# Fitting a minibinder to a Pseudoalteromonas SCO family protein

Target, an SCO family protein from Pseudoalteromonas xiamenensis (possibly a single domain): MKKYIFVILSFLFVAHAESVEIDHGYQTLLSESDFSYIKEKFGMKEDLVYVLAFGYTSCGYTCPIIASKLSYVKSKVGNSIDALFITVDPKIDTEDRLNSYLSSWGGIRGVRFDDYDDLSKISQVFKNYIFKYSDGEIDHSDIIYVIKGRVLVFYPNSNPDFIRDDVNFLVGEK

Starting design, a 67-residue minibinder: RSSVVLDDEDIELWELIVKFSQQLSKLASSSSSSSSSIVSLLRFIKKILFSLLIERFEEKRKEKRKK

This is the structural model for those sequences.
Amino acid sequence: MKKYIFVILSFLFVAHAESVEIDHGYQTLLSESDFSYIKEKFGMKEDLVYVLAFGYTSCGYTCPIIASKLSYVKSKVGNSIDALFITVDPKIDTEDRLNSYLSSWGGIRGVRFDDYDDLSKISQVFKNYIFKYSDGEIDHSDIIYVIKGRVLVFYPNSNPDFIRDDVNFLVGEK
Amino acid sequence: RSSVVLDDEDIELWELIVKFSQQLSKLASSSSSSSSSIVSLLRFIKKILFSLLIERFEEKRKEKRKK
Repeated sequence: MKKYIFVILSFLFVAHAESVEIDHGYQTLLSESDFSYIKEKFGMKEDLVYVLAFGYTSCGYTCPIIASKLSYVKSKVGNSIDALFITVDPKIDTEDRLNSYLSSWGGIRGVRFDDYDDLSKISQVFKNYIFKYSDGEIDHSDIIYVIKGRVLVFYPNSNPDFIRDDVNFLVGEK
Repeated sequence: RSSVVLDDEDIELWELIVKFSQQLSKLASSSSSSSSSIVSLLRFIKKILFSLLIERFEEKRKEKRKK
């Protein structure tokens, strides 16, 4: 009986140790399997901070806002982070097209996944709800994501100063 | 700090909205112009659902700040 109590307490302790004290975002903890998958597909390092969002180059209103926020945060925080724009339309968004689009802001790395099963699973892990619509209708909502290890923070329709401040805090954490 | 940690119920609600959004995107891509009013209504419902989700998250932040 005491053996099982110790094991249960160990599980509870590990769960509490995986949150961070940031001011603005909404955070969740990725499962080990989800994080292992994301780490592999993005080549992420556990101790680095990544700022990312989903979009596509033929997205009219929302995606320029997303790119502006990514570029702003990258410019203010600098080389301790990567800012990633993940296309949800890799068939149209070739590497050249995506890079040309993002060059207008600077500091953003375009990410493509040719395998739609990978793109679908990556989208599910980040709980992305931004998708391409054939009629060009624009959702005025955006989400910026920040990830450090298994900690995932999301920033819906958020002031990029709030994102910058939280990211600077996370970069300073050891 | 006033950080909000999402619980399992929060994540389940978020994932339902994501799944709804995915199905709506597929419907909009395959629909003819004759079904565009239904797609427009569903897009409006999606916006409302996401706004309610975010309000739920912000209520947690307000409760945390009062403590």

The site combined the target's strand residues Tyr26, Gln27, Phe131, Tyr133, Asp139 and Phe154 with neighboring loops, including Glu21 to Gly25, Lys127 to Tyr129, Ile143 and Pro156. The binder met it with an N-terminal loop and two helices.

All structures and binding outcomes here were computed, and none was measured. Each candidate was made from the incumbent, the best design so far, and its substitutions were carried forward only if it took the incumbent's place.

## The helices and the N-terminal loop

The first candidate had glutamine in place of Lys46 and alanine in place of Phe57. Lys46 had touched the target's Tyr129, hydrogen-bonded to Tyr133 and formed a salt bridge with Asp139, while Phe57 had rested on Tyr26. With these installed, the binder was predicted to be far inferior, and no reliable complex emerged. Losing the charge pair, the aromatic packing or both could have been responsible.

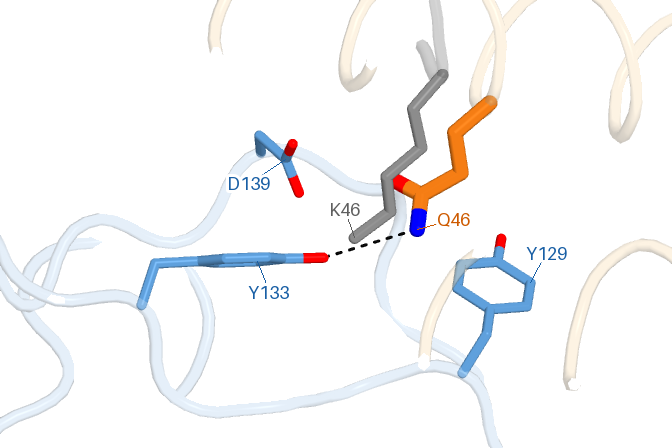
Glutamine in place of Lys46, with the old side chain gray, the new one orange and the target's Tyr129, Tyr133 and Asp139 blue. Only one of the repeated predictions is pictured each time, with dashes for its possible hydrogen bonds; the text counts only contacts that most of the models share.

Next came leucine in place of both Ser2, which had hydrogen-bonded to the backbone of the target's Asp23, and Phe57, which had lain against Tyr26. The pair had a roughly neutral influence on predicted binding, and the incumbent stayed. Leu2 packed on Asp23 and Leu57 still reached Tyr26, suggesting that position 57 could manage without a ring.

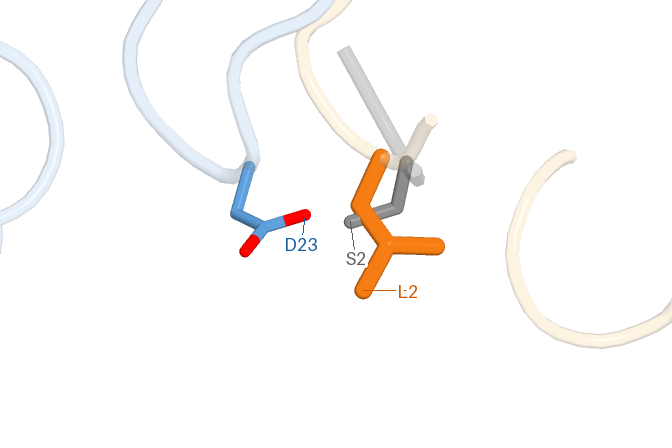
Leucine in place of Ser2, beside the target's Asp23.

Another candidate carried methionine in place of Ser21, isoleucine in place of Gln22 and phenylalanine in place of Glu58. Ser21 had touched the target's Tyr129 and Phe131, Gln22 had touched Phe131, and Glu58 had hydrogen-bonded to Tyr26. This variant was expected to bind more weakly than the incumbent. Met21 and Ile22 both settled on Tyr129, which the binder's Phe50 left, and Phe58 only grazed Tyr26. The added hydrophobic bulk apparently failed to repay the lost contacts.

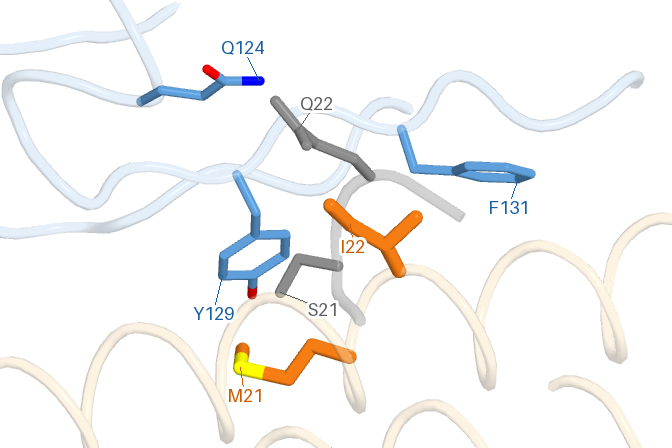
Methionine in place of Ser21 and isoleucine in place of Gln22, near the target's Tyr129 and Phe131.

Leucine was then tried in place of Val5, which had packed on the target's Gln27, and of Val18, which had packed on Lys127 and Asn128. Given these substitutions, the model expected greatly diminished binding and could not place the binder with confidence. Leucine is longer than valine and branches farther out, so crowding at either position was plausible.

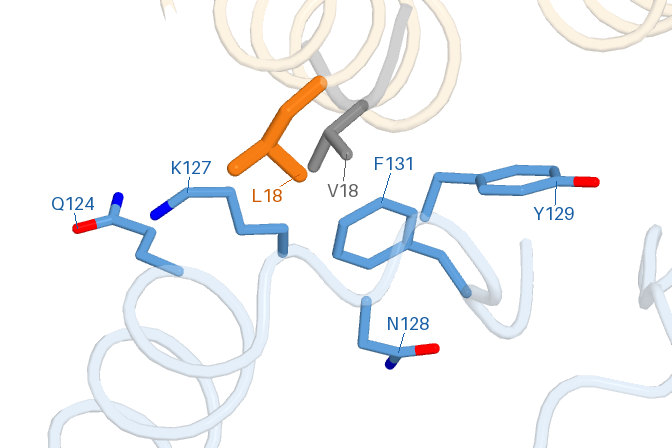
Leucine in place of Val18, near the target's Lys127, Asn128 and Tyr129.

The next candidate had threonine in place of Ser3 and glutamate in place of the binder's Lys26. Ser3 had packed and paired backbones with the target's Ile22, whereas Lys26 had no lasting contact. With both changes made, the binder was predicted to bind better, and it became the incumbent. Thr3 hydrogen-bonded to the target's Glu21 and the backbone of Ile22, while Glu26 stayed clear of the target. Threonine keeps a hydroxyl and suits extended backbones, which may have steadied the loop, though the charge reversal could also have helped.

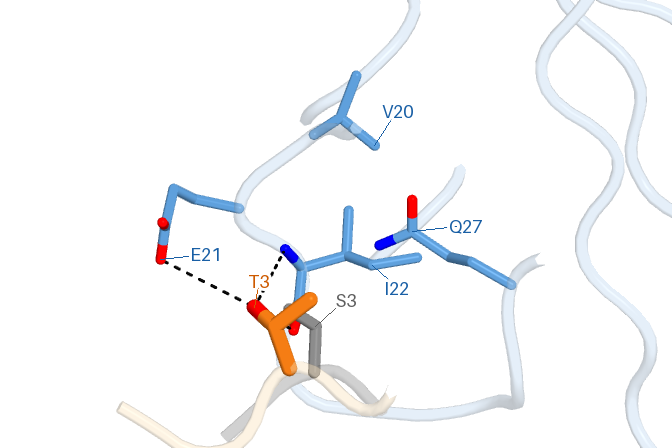
Threonine in place of Ser3, beside the target's Glu21 and Ile22.

Methionine in place of Thr3 came with threonine in place of Ile11 and leucine in place of Ala28. Besides Thr3's hydrogen bonds, the old residues had supplied packing on the target's Lys127 (Ile11) and a backbone hydrogen bond to Ser134 (Ala28). With these installed, the binder proved far inferior in the prediction, with no dependable placement. The lost hydroxyl, reduced hydrophobic surface and added bulk were all possible causes.

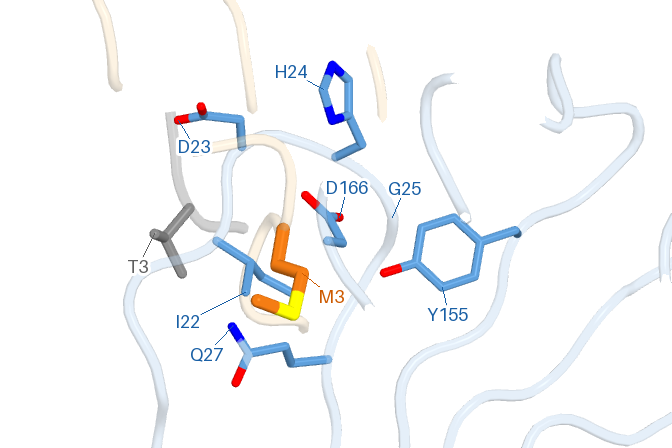
Methionine in place of Thr3, overlaid on the earlier design's pose near the target's Ile22, Asp23 and Gln27.

## Around the target's Tyr26, Tyr129 and Phe154

One candidate combined lysine in place of Leu6, lysine in place of Arg43 and glutamate in place of Ile54. Leu6 had packed on the target's Tyr26 and Phe154 and paired backbones with Gln27. Arg43 had touched Tyr133 and Glu137 and formed a salt bridge with Asp135, and Ile54 had packed on Tyr26 and Pro156. The combination strongly disfavored predicted binding, leaving no credible complex. Burying a charge is costly because it must shed water, so positions 6 and 54 were the likelier culprits.

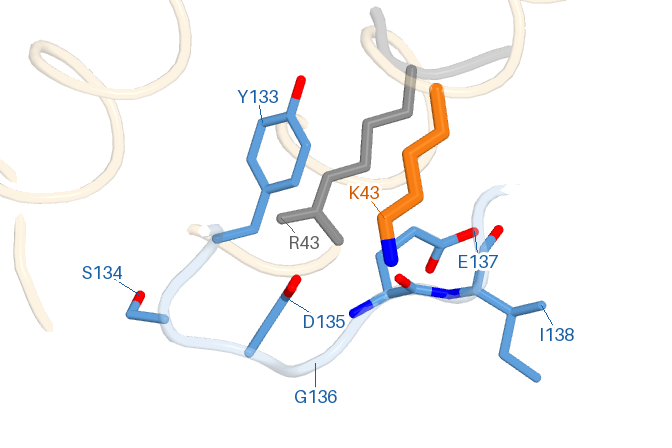
Lysine in place of Arg43, overlaid on the earlier design's pose near the target's Tyr133, Asp135 and Glu137.

Glutamate in place of Leu6 was paired with leucine in place of Phe50, whose ring had spanned the target's Tyr129, Ile143 and Pro156. This variant was expected to bind far more weakly, and its position on the target was uncertain. It again aimed a charge at the target's Tyr26 and Phe154, although the smaller side chain at position 50 may also have hurt.

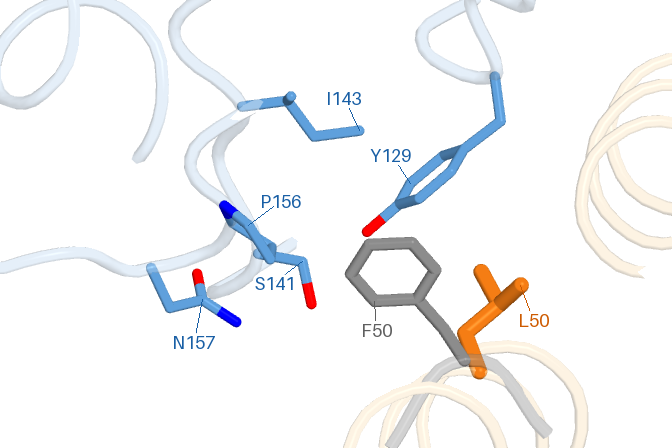
Leucine in place of Phe50, overlaid on the earlier design's pose near the target's Tyr129, Ile143 and Pro156.

Tyrosine in place of Glu15, arginine in place of Glu58 and tryptophan in place of Arg61 followed. Glu15 had formed a salt bridge with the target's Lys127, Glu58 had hydrogen-bonded to Tyr26, and Arg61 had touched His24 and hydrogen-bonded to the backbone of Asp23 and Gly25. Given these, the model expected sharply diminished binding and settled on no trustworthy arrangement. The new side chains were probably poor stand-ins for such specific polar pairings.

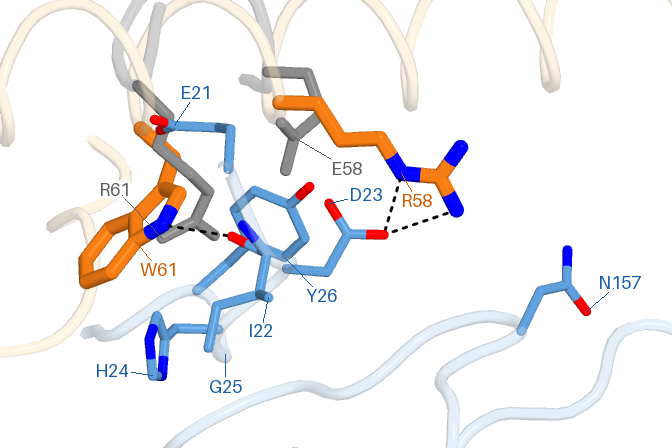
Tryptophan in place of Arg61 and arginine in place of Glu58, near the target's Asp23 through Tyr26.

The next candidate had glutamine in place of Phe50, isoleucine in place of Phe57 and lysine in place of Arg65. Phe50 had covered the target's Tyr129, Ile143 and Pro156, Phe57 had touched Tyr26 and Phe154, and Arg65 had brushed Asp23. Once these changes were made, the binder was predicted to bind much worse. Gln50 merely skimmed Tyr129, Asp139 and Ser141, Ile57 kept only Tyr26, and Lys65 made no lasting contact. Leaving a hydrophobic patch uncovered at position 50 seemed the likeliest cost.

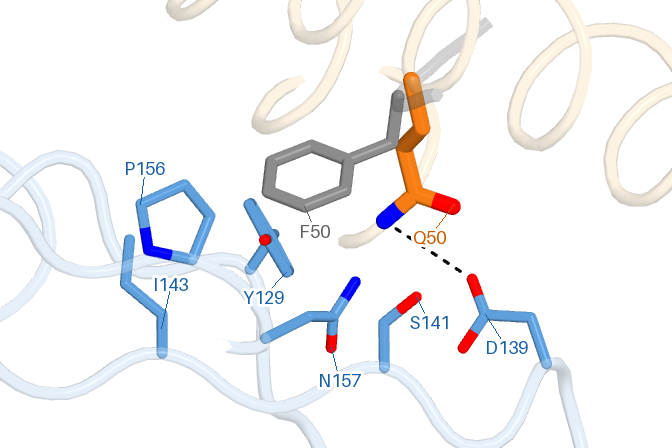
Glutamine in place of Phe50, near the target's Tyr129, Ile143 and Pro156.

Valine in place of Leu6 came with threonine in place of Ser25 and isoleucine in place of Ala28. Leu6 had reached the target's Tyr26 and Phe154, Ser25 had touched Phe131, Tyr133 and the backbone of Lys132, and Ala28 had hydrogen-bonded to Ser134. With these installed, the binder was modelled as far inferior, without a convincing docked structure. Valine may have been too short, and the other new residues branch close to the backbone, which helices tend to disfavor.

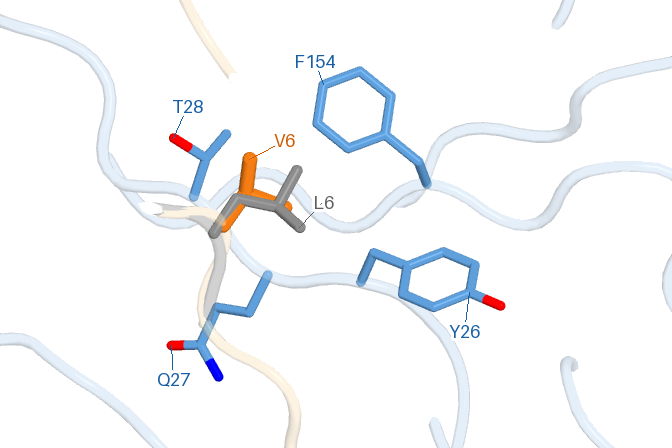
Valine in place of Leu6, near the target's Tyr26, Gln27 and Phe154.

Another candidate carried phenylalanine in place of Trp14, threonine in place of Ser21 and phenylalanine in place of Ile54. Trp14 had packed on the target's Lys127 and Phe154 and hydrogen-bonded to the Lys127 backbone. Ser21 had touched Phe131 and hydrogen-bonded to Tyr129 and Tyr133, and Ile54 had packed on Tyr26 and Pro156. Together the substitutions favored predicted binding, making this the incumbent. Phe14 kept the packing without the hydrogen bond, Thr21 lost steady contact, and Phe54 added Ile143 to its partners. Fuller coverage of that hydrophobic patch was a reasonable explanation, but no substitution was tested alone.

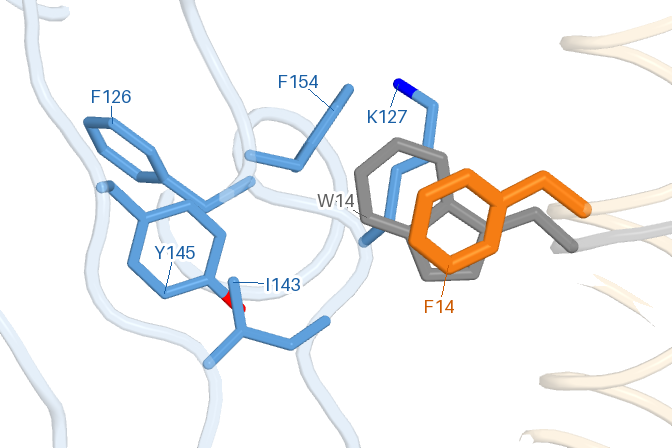
Phenylalanine in place of Trp14, near the target's Lys127 and Phe154.

## The target's Phe131 to Asp139 and the second helix

Aspartate in place of Ser29 joined isoleucine in place of Phe57 and glutamine in place of Arg61. Ser29 had grazed the target's Phe131 and Tyr133, Phe57 had packed on Tyr26, and Arg61 had held the loop from Asp23 to Gly25. This variant was expected to bind more weakly than the incumbent. Asp29 packed on Phe131 and Tyr133 and hydrogen-bonded to Ser134, and Ile57 kept Tyr26, but Gln61 let go of the target. Losing arginine's long reach to the backbone may have outweighed the gains.

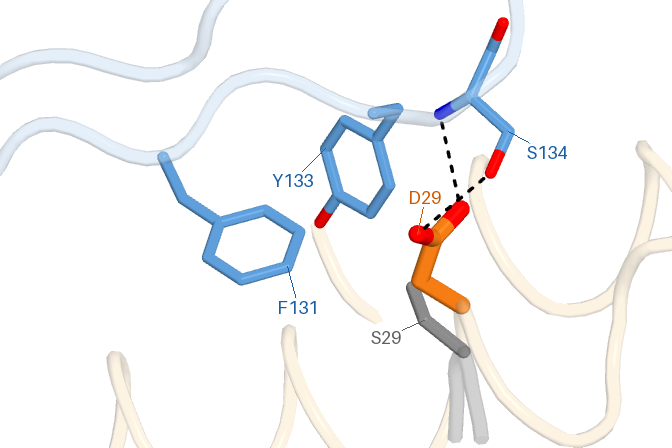
Aspartate in place of Ser29, beside the target's Phe131, Tyr133 and Ser134.

Next were alanine in place of Val39, leucine in place of Lys64 and glutamine in place of Lys67. Only Val39 had a steady partner, the target's Tyr133. Given these substitutions, the model expected improved binding, and the candidate became the incumbent. None of the new residues kept in touch with the target, and although the binder's Thr21 now packed on Tyr129, other contacts vanished. The contacts did not explain the gain.

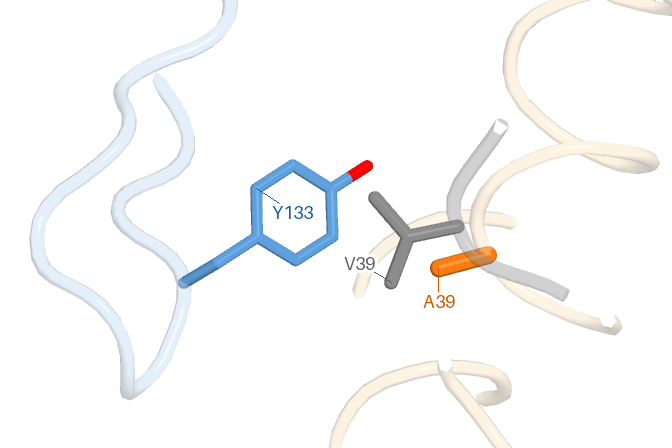
Alanine in place of Val39, near the target's Tyr133.

Aspartate in place of Ser25, tryptophan in place of Phe57 and lysine in place of Arg65 came together. The old residues had, respectively, packed on the target's Phe131, packed on Tyr26 and brushed Asp23. With these changes made, the binder was predicted to bind about equally well, so the incumbent stayed. Asp25 shifted to Tyr133, Trp57 reached Tyr26 and Phe154, and Lys65 stayed away. The binder's Phe54 traded Tyr26 for Tyr129, so packing seemed to have been redistributed without net benefit.

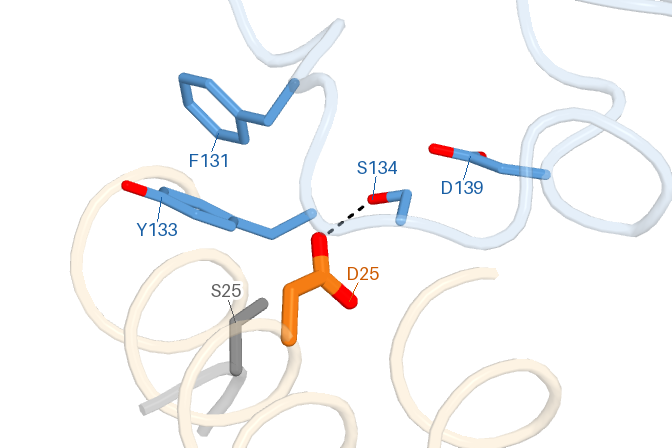
Aspartate in place of Ser25, near the target's Phe131 and Tyr133.

Threonine in place of Arg43 was combined with histidine in place of Phe54. Arg43 had formed salt bridges with the target's Glu137 and Asp139, and Phe54 had covered Tyr26, Ile143 and Pro156. With these installed, the binder was predicted to be far inferior. Thr43 had no steady partner, and His54 packed on and hydrogen-bonded to Tyr26 but abandoned Ile143 and Pro156. The new hydrogen bond apparently could not offset the lost charge pairing and hydrophobic cover.

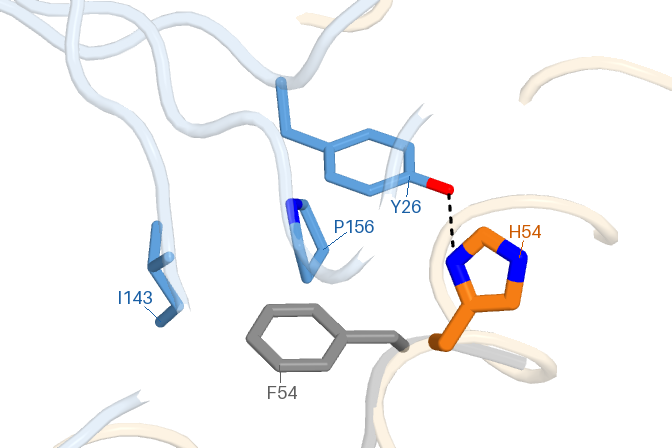
Histidine in place of Phe54, near the target's Tyr26, Ile143 and Pro156.

## The whole interface

The best design overall: RSTVVLDDEDIELFELIVKFTQQLSELASSSSSSSSSIASLLRFIKKILFSLLFERFEEKRKELRKQ

It carried Thr3, Phe14, Thr21, Glu26, Ala39, Phe54, Leu64 and Gln67. Its predicted binding was far better than the starting design's, and its interface was modelled with confidence.

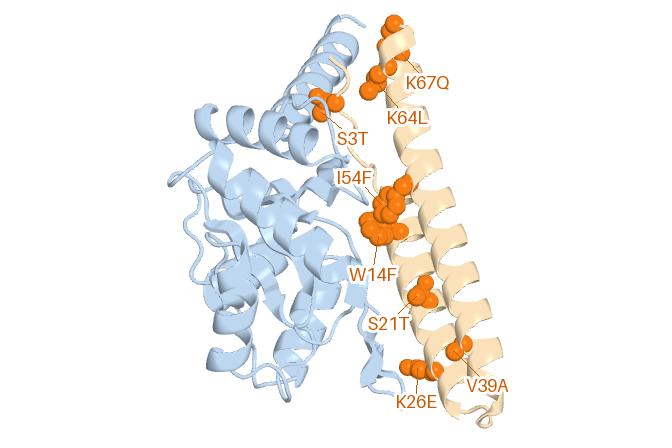
The final complex, with the target pale blue, the binder pale orange and the side chains that differ from the start as orange spheres.

Because substitutions always came in groups, preferences at single positions remained inferences. The predictions favored a hydrophobic center, with the binder's Leu6 on the target's Tyr26 and Phe154, Phe14 on Lys127 and Phe154, Phe50 on Tyr129, and Phe54 across Tyr26, Ile143 and Pro156. Position 57, also on Tyr26, appeared to accept leucine or tryptophan as well as phenylalanine.

Around that center, they favored matched polar partners: the binder's Glu15 for the target's Lys127, Arg43 and Lys46 for the acidic Glu137 and Asp139 region, Glu58 for Tyr26, and Arg61 for the backbone of Asp23 and Gly25. The binder's loop lay along the target, with Thr3 at Glu21 and Ile22, and Val4 and Leu6 pairing backbones with Gln27.

The changes to avoid, as far as the predictions went, were charged or polar side chains at binder positions 6, 50 and 54, smaller ones at 6 and 50, extra bulk at 18 and 28, and removal of the surrounding salt bridges or the hydrogen bonds from positions 58 and 61.